The target is a DUF1905 domain-containing protein from Pseudomonadota.

Target sequence: MRASIASSGTQSVYRFRAKLWRWSAGKTAWYFITLPAKVSREVRLVDAGPRRTGFGSLRVEVTLGSSTWQTSIFPSAPLKAYLLPVKAQVRKKEGLLEGRQMNVQLVVRRGG

Starting minibinder: NEKVEEFVEEAIRLLREYKSGKISAEEFQLELARYYLKNRKNLKREDVQRIVEEIERREQVDESILMQIVLSAIGGFIEEAEKYLKELQ

Predicted complex (target, then binder):
Amino acid sequence: MRASIASSGTQSVYRFRAKLWRWSAGKTAWYFITLPAKVSREVRLVDAGPRRTGFGSLRVEVTLGSSTWQTSIFPSAPLKAYLLPVKAQVRKKEGLLEGRQMNVQLVVRRGG
Amino acid sequence: NEKVEEFVEEAIRLLREYKSGKISAEEFQLELARYYLKNRKNLKREDVQRIVEEIERREQVDESILMQIVLSAIGGFIEEAEKYLKELQ
């Protein structure tokens, strides 16, 4: 799994490969990407001002394939990682399948 | 089963402790995940959906809070998280 991190004056960019995984309970299923440990540690420390909200969640811009959208990533203390939920609209548009490696880019704006 | 109601009550108790500042977000997640793990013989994964729905009905929760409850349940059922939670004891 490869990851790269680049910072400029107003933003930090994280690129990594990760798998989509599924967790289901009854009729409901959630799909996530787990941020690699290095990226998770870096995003935990980034100074994101108001984009850091309750529970330590973080507003990010995500790019997967042809889709770019705004969403939140969420820290998981048990997994020692940030998780990115991936909604059905994106999964359908991009043809995302559970277990497949994909290239992910996250952008976090820094400062106030 | 009766354990669904017990989980809902415990999750709400922990959520209120978090909202009052008594515990941190990390503590909320870990305690709730441990509760799921401790009691998973009495609960099925399907019960998580019902637990989430009941909490949403009973409390003012936003998407961030609901996601944290879901992530805590996931932590209690995922093998990797089980290993981590055991190391914390």

All structures here, and every gain or loss in binding, are computed predictions that no experiment has checked.

## Step 1: A25I and I74T

With A25I and I74T, the binder ranks far worse than the starting design. Binder Ala25, in helix 2, lay against the target's Phe55, while Ile74, in helix 4, met the target's Trp21, Trp23 and Phe32. The variant cannot be placed reliably, so there are no new contacts to read. Isoleucine may crowd Phe55, or the smaller, polar threonine may cover the three rings poorly.

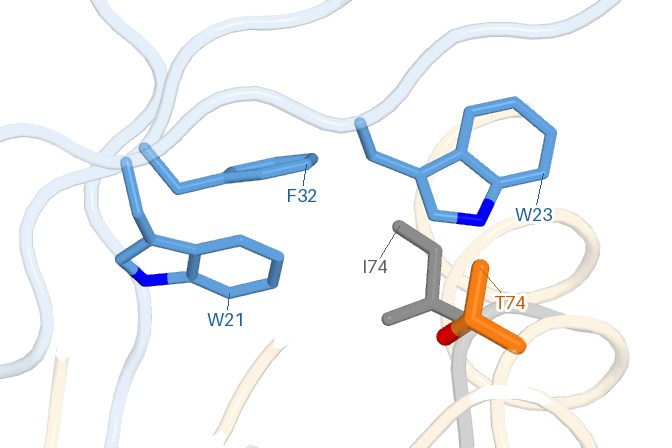
I74T beside target Trp21, Trp23 and Phe32, with the old side chain gray, the new one orange and the target's residues blue. The close-ups each come from a single predicted structure, whose polar contacts are dashed; some don't hold up in repeat predictions, and the text doesn't count them.

## Step 2: E46L and I74W

E46L and I74W together rank far worse, and the starting sequence remains the working design. Binder Glu46, in helix 3, had rested on the target's Gly26, but again no trustworthy complex emerges. Tryptophan may be too bulky for the aromatic cluster around binder position 74. With threonine also faring badly, that site may need a medium-sized hydrophobe, though neither substitution comes alone.

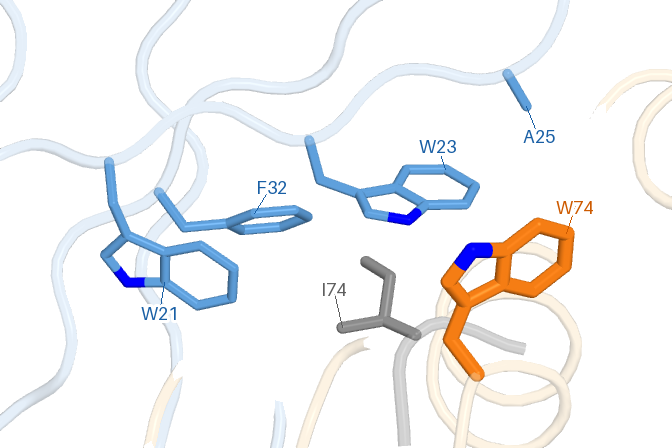
I74W with target Trp21, Trp23, Ala25 and Phe32.

## Step 3: L30W and E46F

The pair L30W and E46F ranks worse. In binder helix 2, Trp30 meets the target's Ala77 and Pro78 just as leucine did, and Phe46 still lies on the target's Gly26. The larger rings thus find no new partners, while binder Gln49 loses its hydrogen bond to the backbone of target Lys27. These loops may simply offer little extra surface for an aromatic to cover.

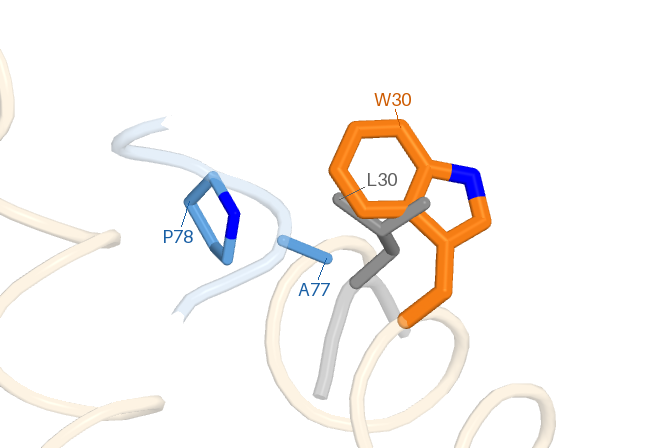
L30W next to target Ala77 and Pro78.

## Step 4: Y18Q and I78S

Combining Y18Q with I78S gives a binder that ranks far better and becomes the working design. Tyr18, in binder helix 1, both touched the target's Phe55 and hydrogen-bonded to its backbone; glutamine keeps only the touch. In the binder's loop after helix 4, Ile78 had no stable partner, and serine just grazes target Leu79.

Elsewhere, binder Gln29, Leu71 and Ala81 gain contacts with target Ala77, Ser76 and Pro78 respectively, though Leu71 leaves target Leu83. Smaller side chains may let the binder settle against this stretch, but the credit cannot be divided between the changes.

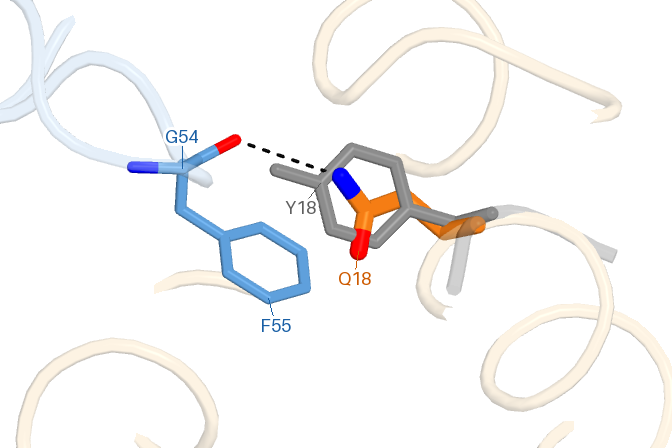
Y18Q alongside target Gly54 and Phe55.

## Step 5: M67L, Q68V and S78M

This step brings M67L, Q68V and S78M, and it ranks worse. In binder helix 4, Leu67 retains methionine's partners, target Phe32, Phe74 and Pro85. Val68 touches target Phe55 and now Phe74, but cannot make glutamine's hydrogen bond to the Phe55 backbone. Met78 extends to target Trp21 and Leu79.

Meanwhile, binder Gln29 slips off target Pro78, and Leu71 off target Ser76. The added hydrophobic contact perhaps comes at the expense of the fit there.

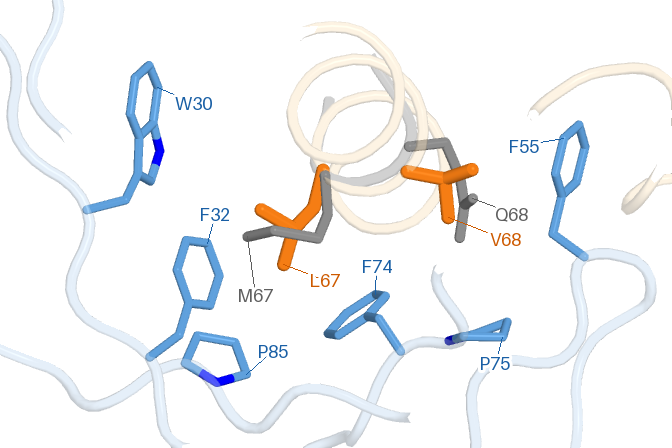
M67L and Q68V among target Trp30, Phe32, Phe55, Phe74, Pro75 and Pro85.

## Step 6: E63D and Y84L

After E63D and Y84L, the design ranks far worse. Binder Glu63, in helix 4, only brushed target Lys87, and the shorter aspartate holds nothing consistently. Tyr84, in helix 5, lay against target Pro78 and Lys80, whereas leucine turns up beside target Trp21. Binder Ala81 also loses Pro78. This suggests that the tyrosine ring helps seat helix 5, as aromatic rings often do against proline.

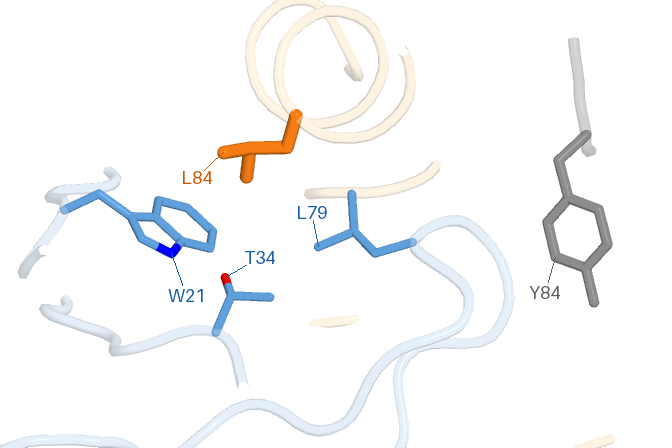
Y84L near target Trp21, Thr34 and Leu79, with the old binder superimposed on the new pose.

## Step 7: L30W, V70W and L71Q

L30W, V70W and L71Q rank far worse as a set. No dependable pose remains to compare with the old one, where binder Leu30 met target Ala77 and Pro78, Val70 met target Trp30, and Leu71 met target Phe32, Phe74 and Ser76. Since L30W kept its contacts in step 3, I suspect helix 4, where bulk at 70 or a polar amide at 71 could disrupt the aromatic interface.

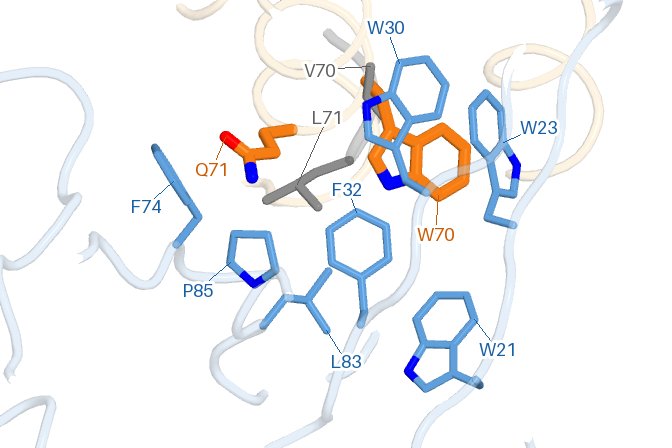
L71Q and V70W amid target Trp21, Trp23, Trp30, Phe32, Phe74, Leu83 and Pro85.

## Step 8: A33P and Y84R

The variant carrying A33P and Y84R ranks far worse. Binder Pro33 touches target Pro78 more fully than alanine did, but proline lacks the amide hydrogen that helix 2 would use there. Arg84 keeps neither of tyrosine's partners, target Pro78 and Lys80.

Binder Gln29 trades its hydrogen bonds to the target's Pro75 and Ala77 backbone for one to Phe55, and Glu26 loses a salt bridge with target Arg44. A distorted helix or the missing ring could each underlie this rearrangement.

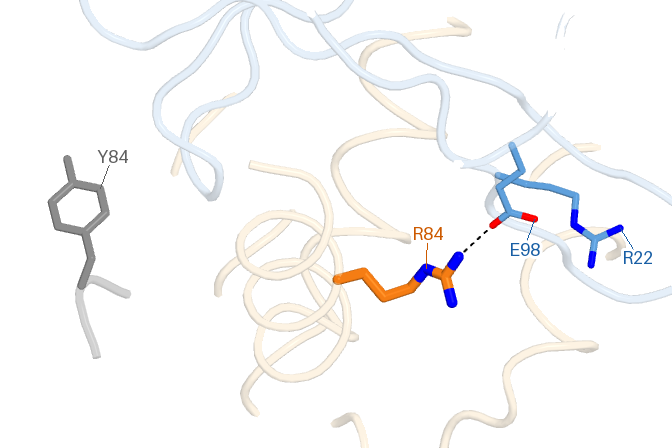
Y84R near target Arg22 and Glu98, with the old binder overlaid on the new pose.

## Step 9: E26D, Q60P and Q68S

With E26D, Q60P and Q68S, the binder ranks better, and all three enter the working design. Asp26, in binder helix 2, preserves the salt bridge to target Arg44 and also touches Ala77. Pro60, like the glutamine before it, sits in a binder loop without a regular partner. Ser68 stays against target Phe55 but gives up the backbone hydrogen bond, so that bond appears dispensable.

Binder Leu15 now reaches target Phe55, Glu63 reaches target Phe74, and Gln49 hydrogen-bonds to target Thr28. Shorter side chains may allow a closer fit, and proline may stiffen the loop; no change is tested separately.

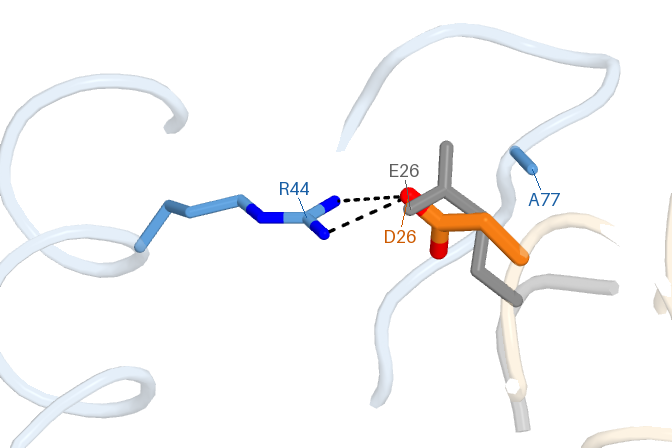
E26D with target Arg44 and Ala77.

## Step 10: R45K and L66V

R45K plus L66V ranks about the same and is not kept. In binder helix 3, Lys45 still lies along target Trp23 and adds Ala25, but lacks arginine's hydrogen bond to the target's Ser24 backbone. Either long, positive side chain seems to suit the tryptophan ring. Binder position 66, in helix 4, engages the target with neither residue.

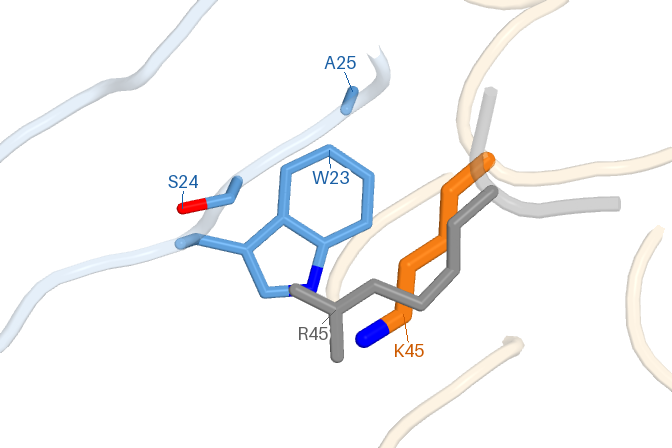
R45K beside target Trp23, Ser24 and Ala25.

## Step 11: R45K and G75I

Pairing R45K with G75I ranks far worse. Binder Lys45 reproduces arginine's contacts with target Trp23 and Ser24. Gly75, in binder helix 4, only skimmed target Pro78, whereas isoleucine presses on Pro78 and Leu79. Binder Gln29 loses its backbone bonds to target Pro75 and Ala77, bonding to Ser76 instead. With lysine tolerated in step 10, the likelier cause is isoleucine wedging into space that glycine left open.

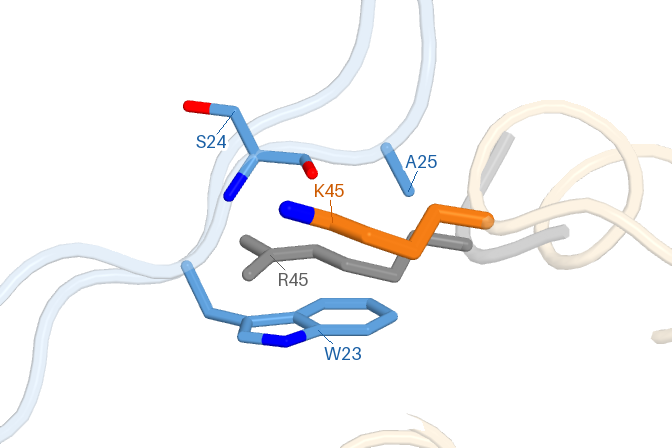
R45K against target Trp23, Ser24 and Ala25.

## Step 12: G75I and L88E

When G75I comes with L88E, the result ranks worse. Binder position 88, in helix 5, has no lasting target contact before or after. Ile75 again meets target Pro78 and Leu79, and binder Gln29 again swaps its two backbone bonds for target Ser76. The repeat with a different companion change strengthens the case against bulk at 75.

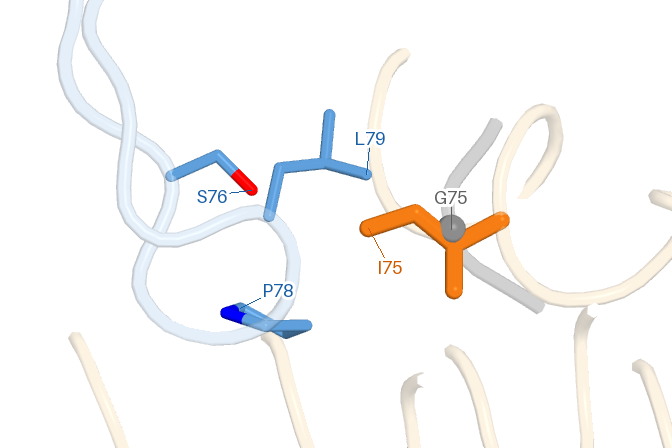
G75I next to target Ser76, Pro78 and Leu79.

## Step 13: R45K and S72V

The combination of R45K and S72V ranks far worse. Binder Lys45 keeps target Trp23 but not the Ser24 bond, a loss tolerated in step 10. Position 72, in binder helix 4, has no persistent target partner as serine or valine. Yet binder Asp26 loses target Ala77, and Gln29 and Leu30 lose target Pro78. Branched valine may disturb the binder's own helices and so shift helix 2.

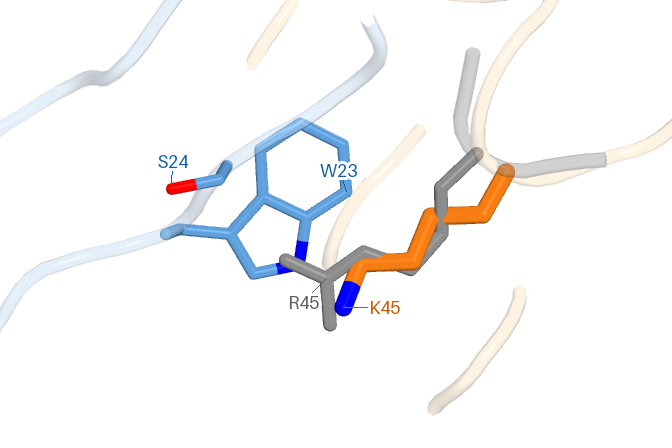
R45K with target Trp23 and Ser24.

## Step 14: Y36F and R45K

Y36F and R45K leave the ranking essentially level, and neither is carried forward. Binder position 36, in helix 2, stays out of the interface with or without its hydroxyl. Lys45 touches target Trp23 and Ala25 and bonds to the Ser24 backbone. Binder Gln49 loses its bond to target Lys27 at no evident cost, so that loss alone probably does not explain step 3.

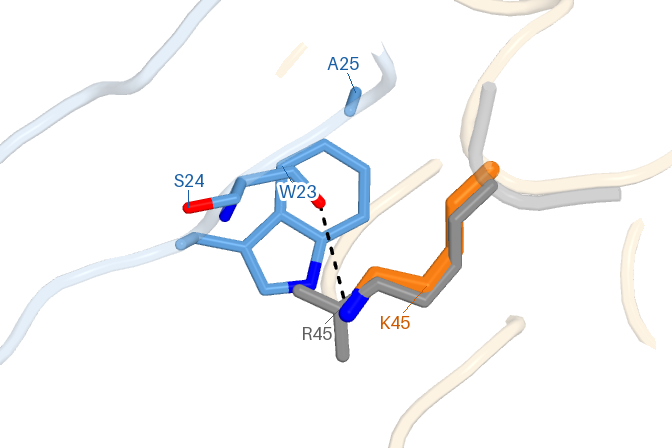
R45K alongside target Trp23, Ser24 and Ala25.

## Step 15: R45K, S72V and G75I

Together, R45K, S72V and G75I rank far worse. Binder Lys45 keeps arginine's partners and adds target Ala25, Val72 finds none, and Ile75 contacts target Leu79 instead of Pro78. Binder Ile74 gains target Trp30 and a hydrogen bond to Trp23, but Ala33 loses target Pro78 and Gln49 loses contacts with target Lys27 and Thr28. I read this as helix 4 shifting to accommodate the added bulk.

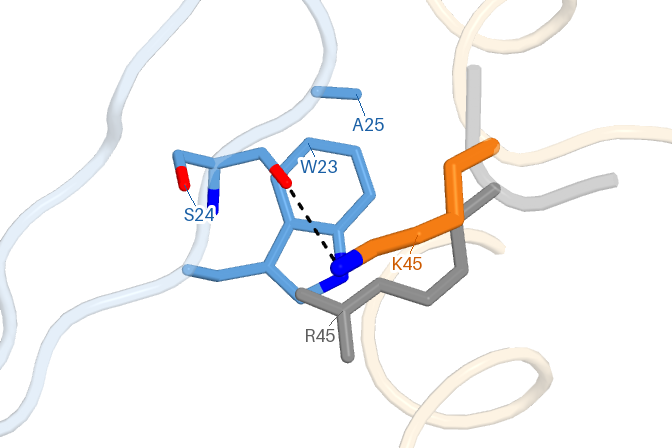
R45K near target Trp23, Ser24 and Ala25.

## Step 16: E56K, G75I and G76A

A binder with E56K, G75I and G76A ranks far worse. Neither binder position 56, in helix 3, nor 76, in helix 4, engages the target before or after. Ile75 leans on target Leu79, while binder Gln29 loses target Pro78 and Gln49 loses contacts with target Lys27 and Thr28. Crowding at 75 again seems plausible, though the charge reversal or the added methyl could contribute.

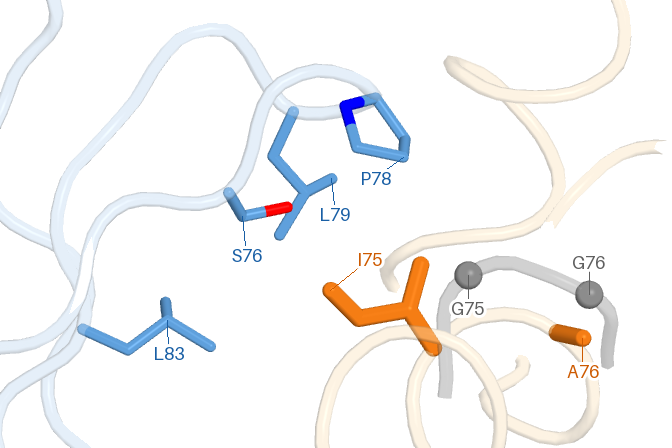
G75I and G76A with target Ser76, Pro78, Leu79 and Leu83.

## Step 17: S72V and G75I

On their own, S72V and G75I still rank far worse. Binder Val72 has no target partner, and Ile75 touches target Pro78 and Leu79. As in step 15, binder Ala33 loses target Pro78 and Gln49 loses contacts with target Lys27 and Thr28. That decline therefore does not need R45K, and these two helix 4 positions appear to prefer their small residues.

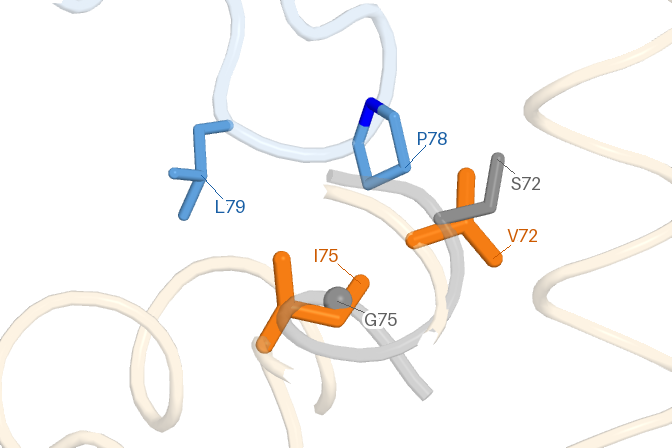
G75I and S72V near target Pro78 and Leu79.

## Step 18: R50E and L66V

R50E with L66V ranks no better or worse to speak of, so the working design stands. Binder positions 50, in helix 3, and 66 make no regular target contact in either form, which may be why even a charge reversal matters little. Only binder Gln49's bond to the target's Lys27 backbone disappears.

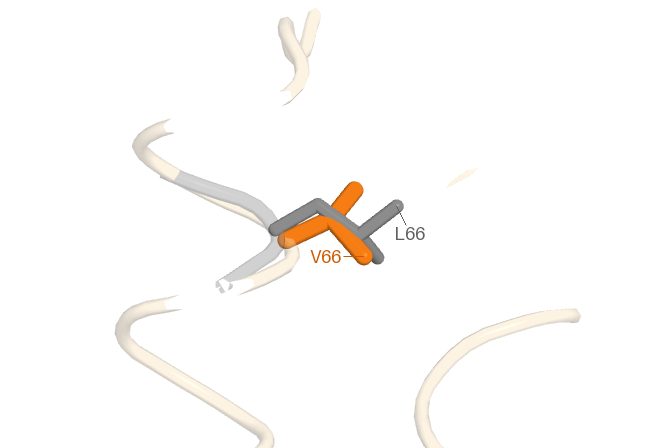
L66V, with no target residue close enough to be drawn.

## The final design

The best design overall is that of step 9, carrying Y18Q, E26D, Q60P, Q68S and I78S. It ranks far better than the start, and its interface is predicted with confidence.

Final sequence: NEKVEEFVEEAIRLLREQKSGKISADEFQLELARYYLKNRKNLKREDVQRIVEEIERREPVDESILMSIVLSAIGGFSEEAEKYLKELQ

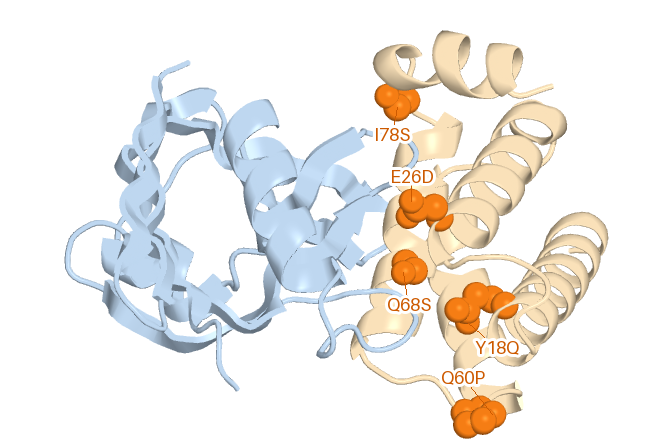
The final complex, with the target pale blue, the binder pale orange and the side chains that differ from the start as orange spheres.

## What this target wants

The predictions favor medium-sized hydrophobes on binder helix 4, namely Met67, Val70, Leu71 and Ile74, against the target's Trp21, Trp23, Trp30, Phe32 and Phe74. Target Phe55 is surrounded by binder Leu15, Gln18, Ala25, Phe28, Ile65 and Ser68, and seems not to need a backbone hydrogen bond from 18 or 68.

Along target Pro75 to Lys80, the favored binder offers Gln29 for backbone hydrogen bonds, Leu30, Ala33 and Ala81 for close contact, and the ring of Tyr84. An acid at binder 26 pairs with target Arg44, arginine or lysine at 45 lies along target Trp23, and Gln49 bonds to target Thr28.

Most changes came in groups, so the cautions are inferences. The predictions favor keeping binder positions 72, 75 and 78 small, and avoiding tryptophan at 30, 70 or 74, polar residues at 71 or 74, proline at 33 and loss of the ring at 84. Added bulk often makes a new local contact while the binder as a whole ranks worse.